# Mutating a minibinder against a cupin type-2 domain-containing protein

The starting design was a helical, 94-residue minibinder that rested mainly on its first and fifth helices against the strands and loops of a cupin type-2 domain-containing protein. Nothing was measured at the bench: all structures and binding effects here are model predictions.

Target sequence: METVELHPKGWGYEKWIVNTDEYCGKLLFFEEGKRCSWHYHKLKDETFYLQSGKMLLYYGDSDDLNLAKDRILEPGDKFHIYRGLRHQMVAVEPSELFEFSTQHFEDDSYRVIKGD

Starting binder: MTEEERERARRRRVARRFYAILAEELPGDPEAMARLAKEGLAEVRARIDVPPTPPPGPEDFDDPGSFERFLAGWTPVQLLRFMNAVMTLAAAEQ

Predicted structure:
Amino acid sequence: METVELHPKGWGYEKWIVNTDEYCGKLLFFEEGKRCSWHYHKLKDETFYLQSGKMLLYYGDSDDLNLAKDRILEPGDKFHIYRGLRHQMVAVEPSELFEFSTQHFEDDSYRVIKGD
Amino acid sequence: MTEEERERARRRRVARRFYAILAEELPGDPEAMARLAKEGLAEVRARIDVPPTPPPGPEDFDDPGSFERFLAGWTPVQLLRFMNAVMTLAAAEQ
Repeated sequence: METVELHPKGWGYEKWIVNTDEYCGKLLFFEEGKRCSWHYHKLKDETFYLQSGKMLLYYGDSDDLNLAKDRILEPGDKFHIYRGLRHQMVAVEPSELFEFSTQHFEDDSYRVIKGD
Repeated sequence: MTEEERERARRRRVARRFYAILAEELPGDPEAMARLAKEGLAEVRARIDVPPTPPPGPEDFDDPGSFERFLAGWTPVQLLRFMNAVMTLAAAEQ
């Protein structure tokens, strides 16, 4: 019997649905007003899909969050996070975000600014 | 409950959380809170339209109520952008 790993976070939780050497799927739940770190990956290529809620997405090619572009994601929206793209999500309301990506590695997260 | 009422409730929750974070980061120092908020306000105004509020002073950080009044007219999205700018500046000082 396979079970979904649940990983608590300061901003909510992650459900790790699958992680193989070819693909990875996660459900990220964000509590209202919470944010993840401003970070990037060197190995992972990923696409976000917002299932419910509303989120602010900050993204950019440099470590400087003040230079980042931003976008509002609403249910049904998707966004490609290519390798090296710094990004941070902030939940306007409780939000369910799916992550579809290549393999996840624990040491592949380069956090520039701490989240919640 | 109407969408307008939900939006007001969300605004209040965001403003209260924002104040609580500032008070935890800068305990007993409303002068520092005001300086940081002033810088964050400038950052957010460079990117989006927000209510025409005066520059914050230390009296706006006496208690959660004073801070909420200072933010009157802001939407939850505007507040979250403002909060993120302030928290980003605070992190850079460490």

On binder helix 1, Arg10 and Arg13 formed salt bridges with target Glu32, while Arg17 paired with target Asp116. From helix 2, Arg47 hydrogen bonded to the target backbone at Asn66 and Ala68.

Along helix 5, Val77 and Leu80 lay against target Val92, Arg81 paired with target Asp70, and Asn84 hydrogen bonded to target Arg35 and Gln88. Further along, Met87 rested on target Arg35 and Thr88 on target Leu65.

Each variant was built on, and compared with, the incumbent, meaning the best design up to that point.

## R10H, L80E and L89T

Together, R10H, L80E and L89T decreased predicted affinity sharply, leaving no reliable pose. Arg10 had paired with target Glu32, Leu80 had covered target Gly33 and Val92, and Leu89 had only grazed target Asn66. Burying a carboxylate at position 80 could be costly, as could replacing Arg10 with a mostly neutral histidine, but the effects were not separated.

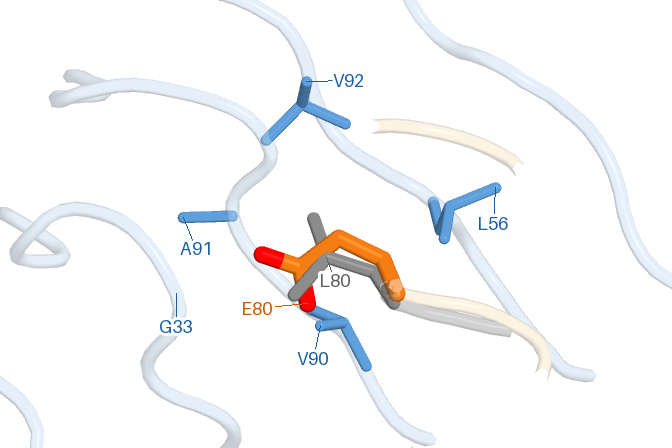
L80E laid onto the earlier pose near target Gly33, Val90 and Val92, with the old side chain gray, the new one orange and target residues blue. Each close-up shows one of several predicted models, with close polar atoms joined by dashes; the text follows the consensus of the predictions, so the two can differ.

## R81L

R81L alone caused a large decrease in predicted affinity. Arg81 had both leaned on target Leu56 and formed a salt bridge with Asp70. Leucine could supply hydrophobic surface but neither the reach nor the charge, which may explain why no dependable complex emerged.

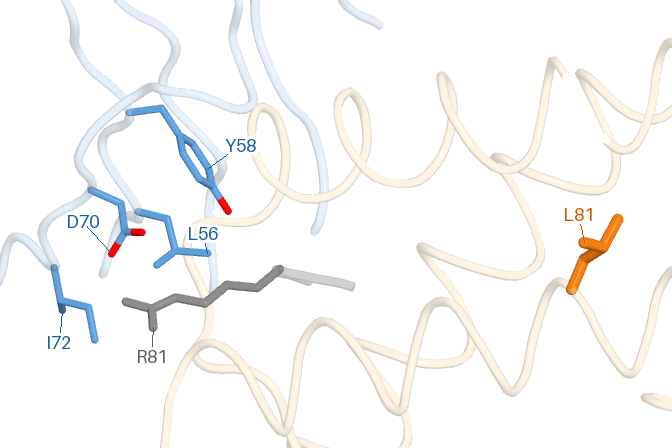
R81L overlaid on the earlier pose beside target Leu56 and Asp70.

## R81N

With R81N, predicted affinity also decreased steeply, and the binder's placement was uncertain. Asparagine is polar but short and neutral, so polarity alone apparently could not replace arginine's contacts with target Leu56 and Asp70.

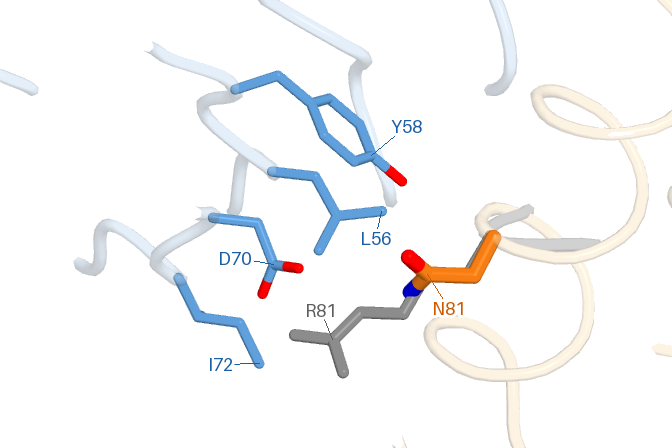
R81N overlaid on the earlier pose near target Leu56, Tyr58 and Asp70.

## E43H

E43H increased predicted affinity and became the incumbent. Glu43, on helix 2, had hardly reached target Asn66, whereas histidine lay against it and made a hydrogen bond. An imidazole offers a flat face along with polar nitrogens, plausibly a good match for an asparagine amide.

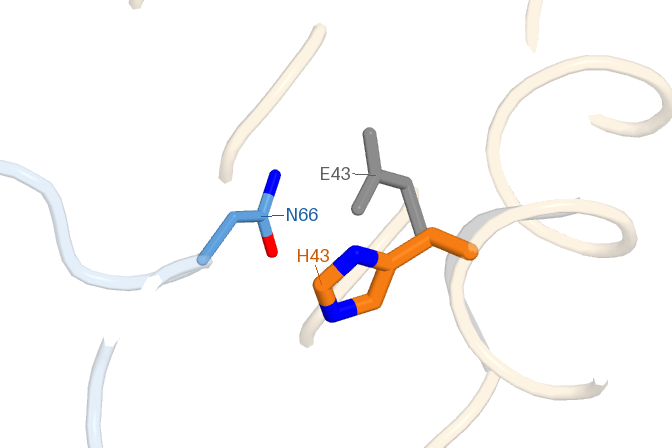
E43H beside target Asn66.

## L80F, R81K and N84R

Predicted affinity decreased heavily with L80F, R81K and N84R, and no trustworthy pose remained. These helix 5 positions had contacted target Val92, Asp70 and Arg35, respectively. Lysine kept the charge at 81, but phenylalanine added bulk, and arginine at 84 would bring a positive charge toward target Arg35. Any of the three could have contributed.

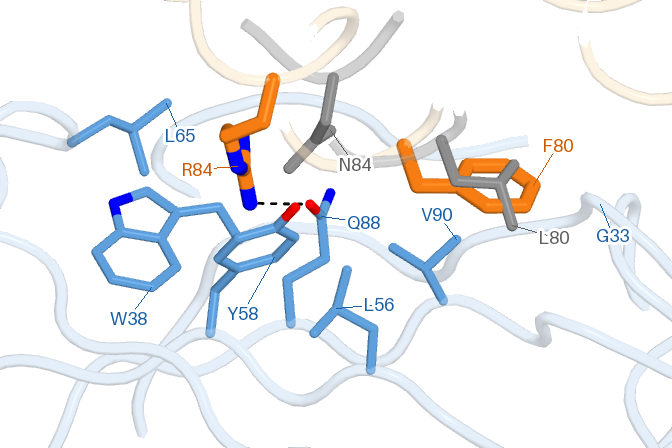
L80F and N84R with target Leu56, Tyr58, Gln88 and Val90.

## V77W

The single mutation V77W produced a large decrease in predicted affinity. Val77 had sat against target Val92, and with tryptophan the binder could not be placed reliably. The indole was probably too big for a spot filled by a compact, branched side chain.

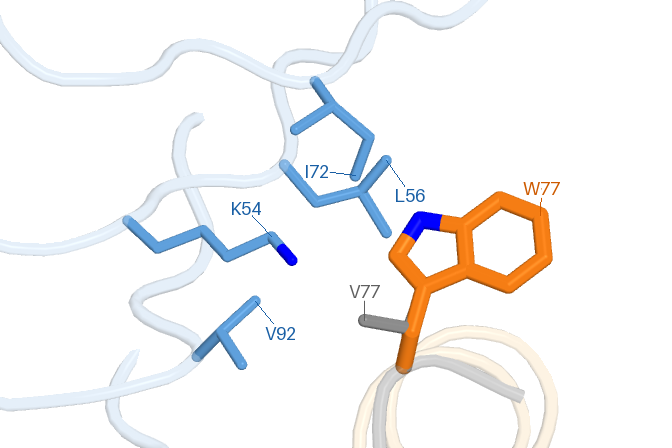
V77W among target Lys54, Leu56, Ile72 and Val92.

## P52E and L79I

Combining P52E and L79I increased predicted affinity, and both were carried forward. Neither the loop position 52 nor the helix 5 position 79 touched the target consistently, before or after. Binder Arg10 gained a contact with target Glu93, so a subtle repositioning is possible, but the contacts offered no direct explanation.

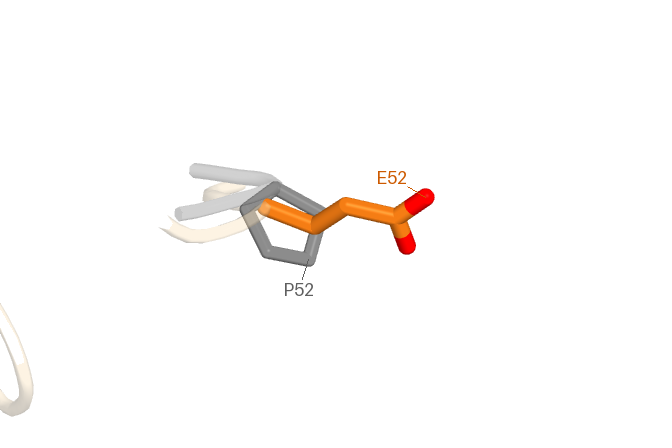
P52E, with no target residue near enough to be drawn.

## M87W

M87W decreased predicted affinity. Tryptophan kept methionine's contact with target Arg35 and also reached Gly115, while binder Arg47 gained a hydrogen bond to the backbone of target Ala68. The added contacts did not account for the decrease. Perhaps flexible methionine fitted along the arginine better than a rigid ring did.

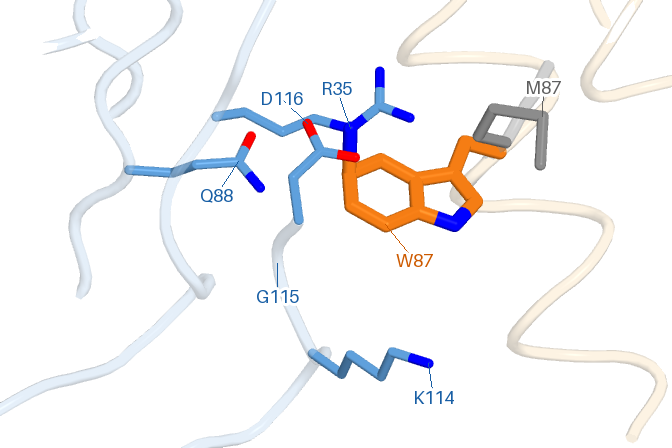
M87W near target Arg35, Lys114 and Gly115.

## R13K, R17M and R81K

The combination of R13K, R17M and R81K decreased predicted affinity substantially. Both lysines preserved their salt bridges, Lys13 with target Glu32 and Lys81 with target Asp70. Met17, however, lost arginine's salt bridge to target Asp116 and its hydrogen bond to the Gly33 backbone, and merely brushed that loop.

Elsewhere, binder Arg10 stopped packing against target Glu32, although Val77 gained target Ile72 and Arg47 bonded to the target's Ala68 backbone. Position 17 showed the clearest loss, but the lysines could not be assumed harmless.

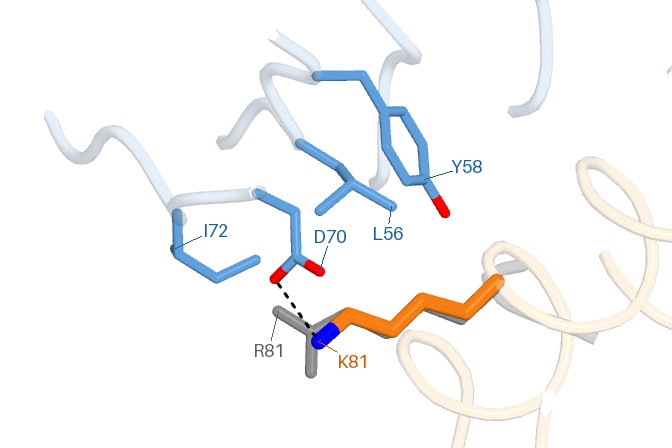
R81K beside target Leu56 and Asp70.

## R17M, R47E and L89R

A large decrease in predicted affinity followed R17M, R47E and L89R. Met17 lay on target Gly33 without arginine's polar bonds. Glu47 lost the hydrogen bond to the backbone of target Asn66, and Arg89 made no persistent contact. Removing two arginine anchors probably outweighed any relief from ending the like-charge approach between Arg17 and target Lys34.

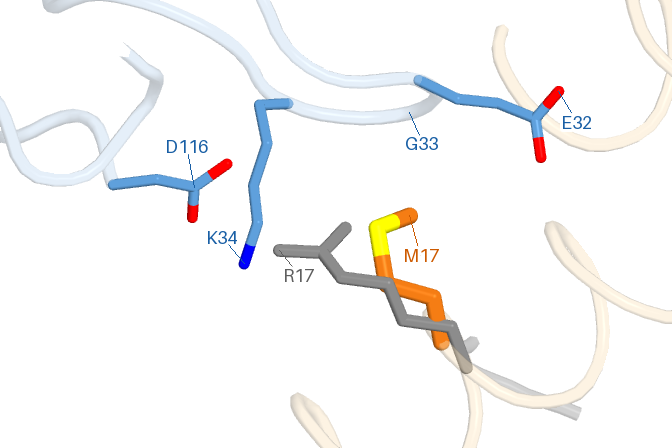
R17M with target Glu32, Gly33, Lys34 and Asp116.

## L80F and N84D

Pairing L80F with N84D decreased predicted affinity markedly and left the pose unresolved. Leu80 had nestled against target Val90 and Val92, while Asn84 had rested on target Tyr58 and bonded to Arg35 and Gln88. Aspartate might seem a natural partner for that arginine, but it lacks the amide's hydrogen bond donor and is harder to bury. The accompanying phenylalanine prevented a separate verdict.

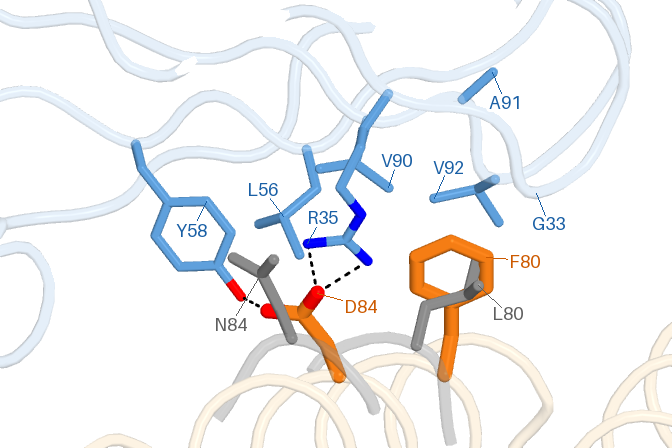
L80F and N84D near target Arg35, Tyr58, Val90 and Val92.

## R10Y, V77D and T88Q

For R10Y, V77D and T88Q, predicted affinity decreased greatly, with no credible binding arrangement. Tyrosine could not reproduce Arg10's salt bridge to target Glu32, and aspartate put a charge where Val77 had met target Val92. Glutamine lengthened a side chain that had fitted against target Leu65 and Asn66. Each was a plausible liability.

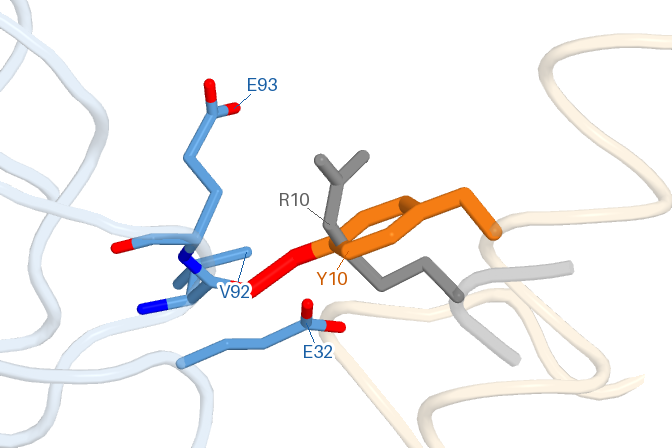
R10Y near target Glu32, Val92 and Glu93.

## R10K and L89H

R10K with L89H decreased predicted affinity. Lys10 formed a salt bridge with target Glu93, giving up arginine's pairing with Glu32 and its packing on Glu32, Val92 and Glu93. His89 lost leucine's faint contact with target Asn66, while Arg47 gained a bond to the target's Ala68 backbone. Charge alone may have been insufficient at position 10, though His89 could also have mattered.

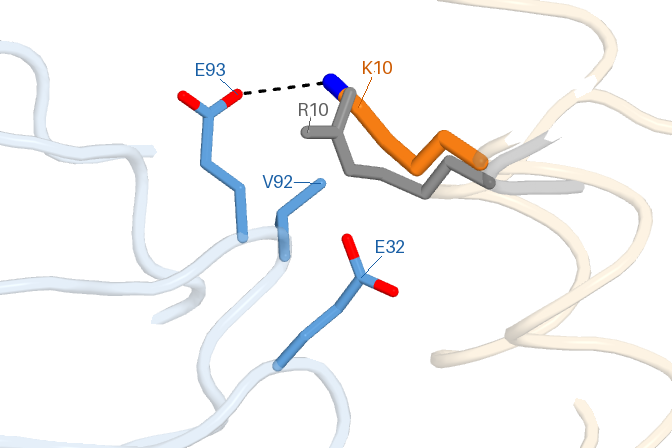
R10K with target Glu32, Val92 and Glu93.

## V14D

On its own, V14D decreased predicted affinity severely, and no convincing pose was found. Val14 had only skimmed target Glu32, but an aspartate there would bring two negative charges close together. Repulsion or a destabilized helix 1 could explain why such a lightly contacting position mattered.

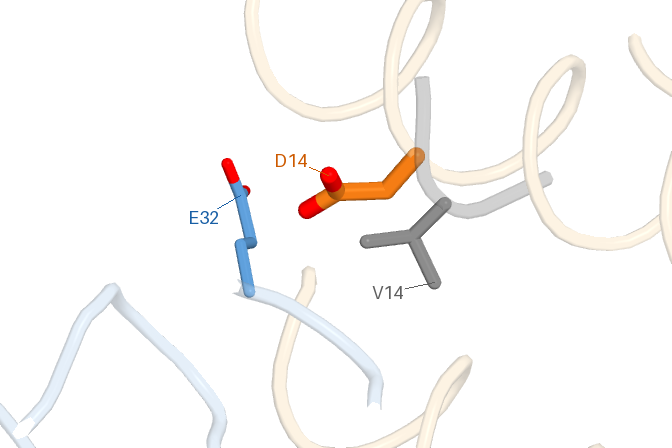
V14D next to target Glu32.

## M87I, T88I and A91G

Predicted affinity showed a large decrease with M87I, T88I and A91G. Ile87 still met target Arg35, Ile88 kept target Leu65 but lost Asn66, and Gly91 lost alanine's slight contact with target Ile113. The unchanged Asn84 also lost its hydrogen bond to target Arg35. Two isoleucines and a helix-weakening glycine may have shifted this end of helix 5.

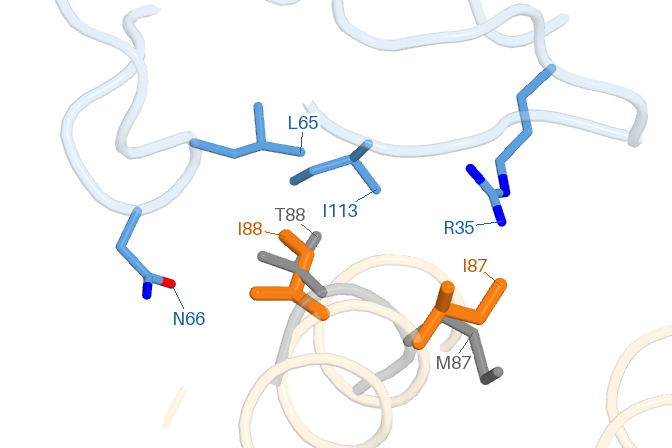
T88I and M87I near target Arg35, Leu65 and Asn66.

## R17M and R47Q

R17M plus R47Q decreased predicted affinity. Met17 again touched target Gly33 without bonding to it or to Asp116, and Gln47 only skirted target Asn66 and Ala68, losing the backbone hydrogen bond. The decrease was milder than when R17M came with R47E and L89R, suggesting that one or both of those mutations had carried an extra cost.

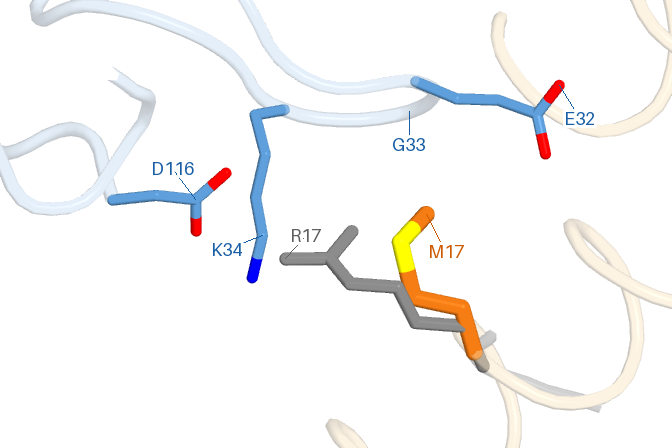
R17M beside target Gly33, Lys34 and Asp116.

## R13E, H43D and A91I

Introducing R13E, H43D and A91I decreased predicted affinity drastically and left no well-defined complex. The charge reversal at 13 would turn attraction to target Glu32 into repulsion. Aspartate removed the ring that had rested on target Asn66, and isoleucine added bulk near target Ile113. The reversal was an obvious suspect but was not tested alone.

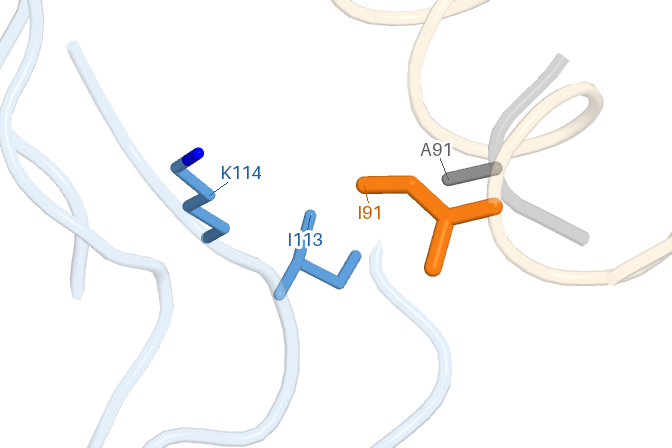
A91I near target Ile113 and Lys114.

## R8E, P27G and S66V

With R8E, P27G and S66V, predicted affinity increased, making this variant the incumbent. These positions, in helix 1, a loop and helix 4 respectively, had no lasting target contact in either form, and binder Arg10 lost its packing on target Glu93. The contacts did not explain the gain, which may have come from the binder's own fold or overall charge.

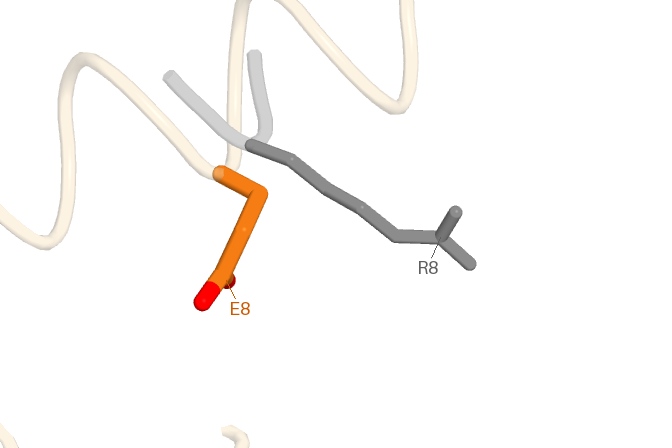
R8E, with no target residue within drawing range.

## L80Y

L80Y by itself brought a steep decrease in predicted affinity, and the pose became unreliable. Leu80 had fitted among target Gly33, Val90 and Val92, where tyrosine's ring and hydroxyl probably found too little room. This agreed with both variants containing L80F and suggested that aromatic bulk suited the site poorly.

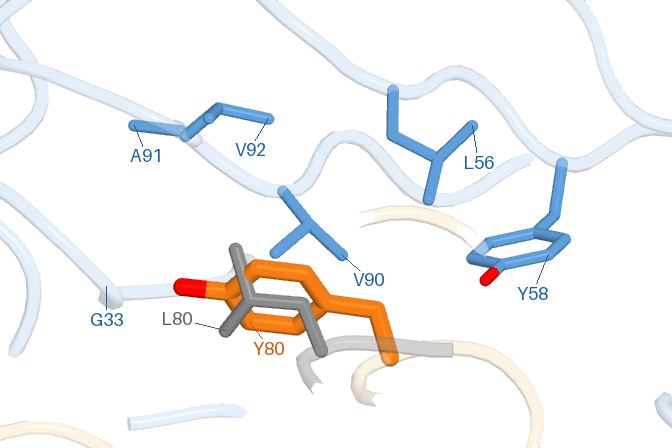
L80Y overlaid on the earlier pose near target Gly33, Val90 and Val92.

## The final design

The best design carried R8E, P27G, E43H, P52E, S66V and L79I. Its predicted affinity was far higher than the starting design's, and its interface was modelled with confidence.

Final binder: MTEEEREEARRRRVARRFYAILAEELGGDPEAMARLAKEGLAHVRARIDVPETPPPGPEDFDDPGVFERFLAGWTPVQILRFMNAVMTLAAAEQ

Of the mutated residues, only His43 contacted the target. The original contacts of helices 1 and 5 persisted, while Arg47 was no longer among the steady contacts. Binder Glu25 formed a salt bridge with target Lys114, and binder Ala91 rested on target Ile113.

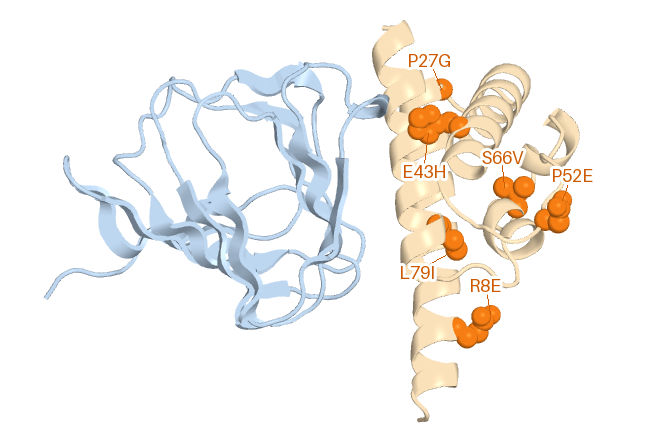
The final complex, with the target pale blue, the binder pale orange and side chains that differ from the start as orange spheres.

## What the predictions favor for this target

The predictions favor compact hydrophobic side chains against the target's Ile72, Val90 and Val92 patch, namely Val77 and Leu80 on the binder. They also favor a long, positive Arg81 that can lie across target Leu56 and pair with Asp70. Single mutations supported all three positions, as they did histidine at 43 against target Asn66 and methionine over tryptophan at 87 against target Arg35.

Combined mutations gave less direct support for arginines at 10 and 13 facing target Glu32, and at 17 reaching target Gly33 and Asp116. The same caution applies to the neutral amide of Asn84 between target Arg35 and Gln88, and to the small Thr88 against target Leu65.

The substitutions to avoid, on these predictions, are large aromatics at 77, 80 and 87, short neutral side chains at 81, and acidic residues near target Glu32. Positions away from the interface remain worth exploring, since predicted affinity twice increased through mutations that made no steady contact with the target.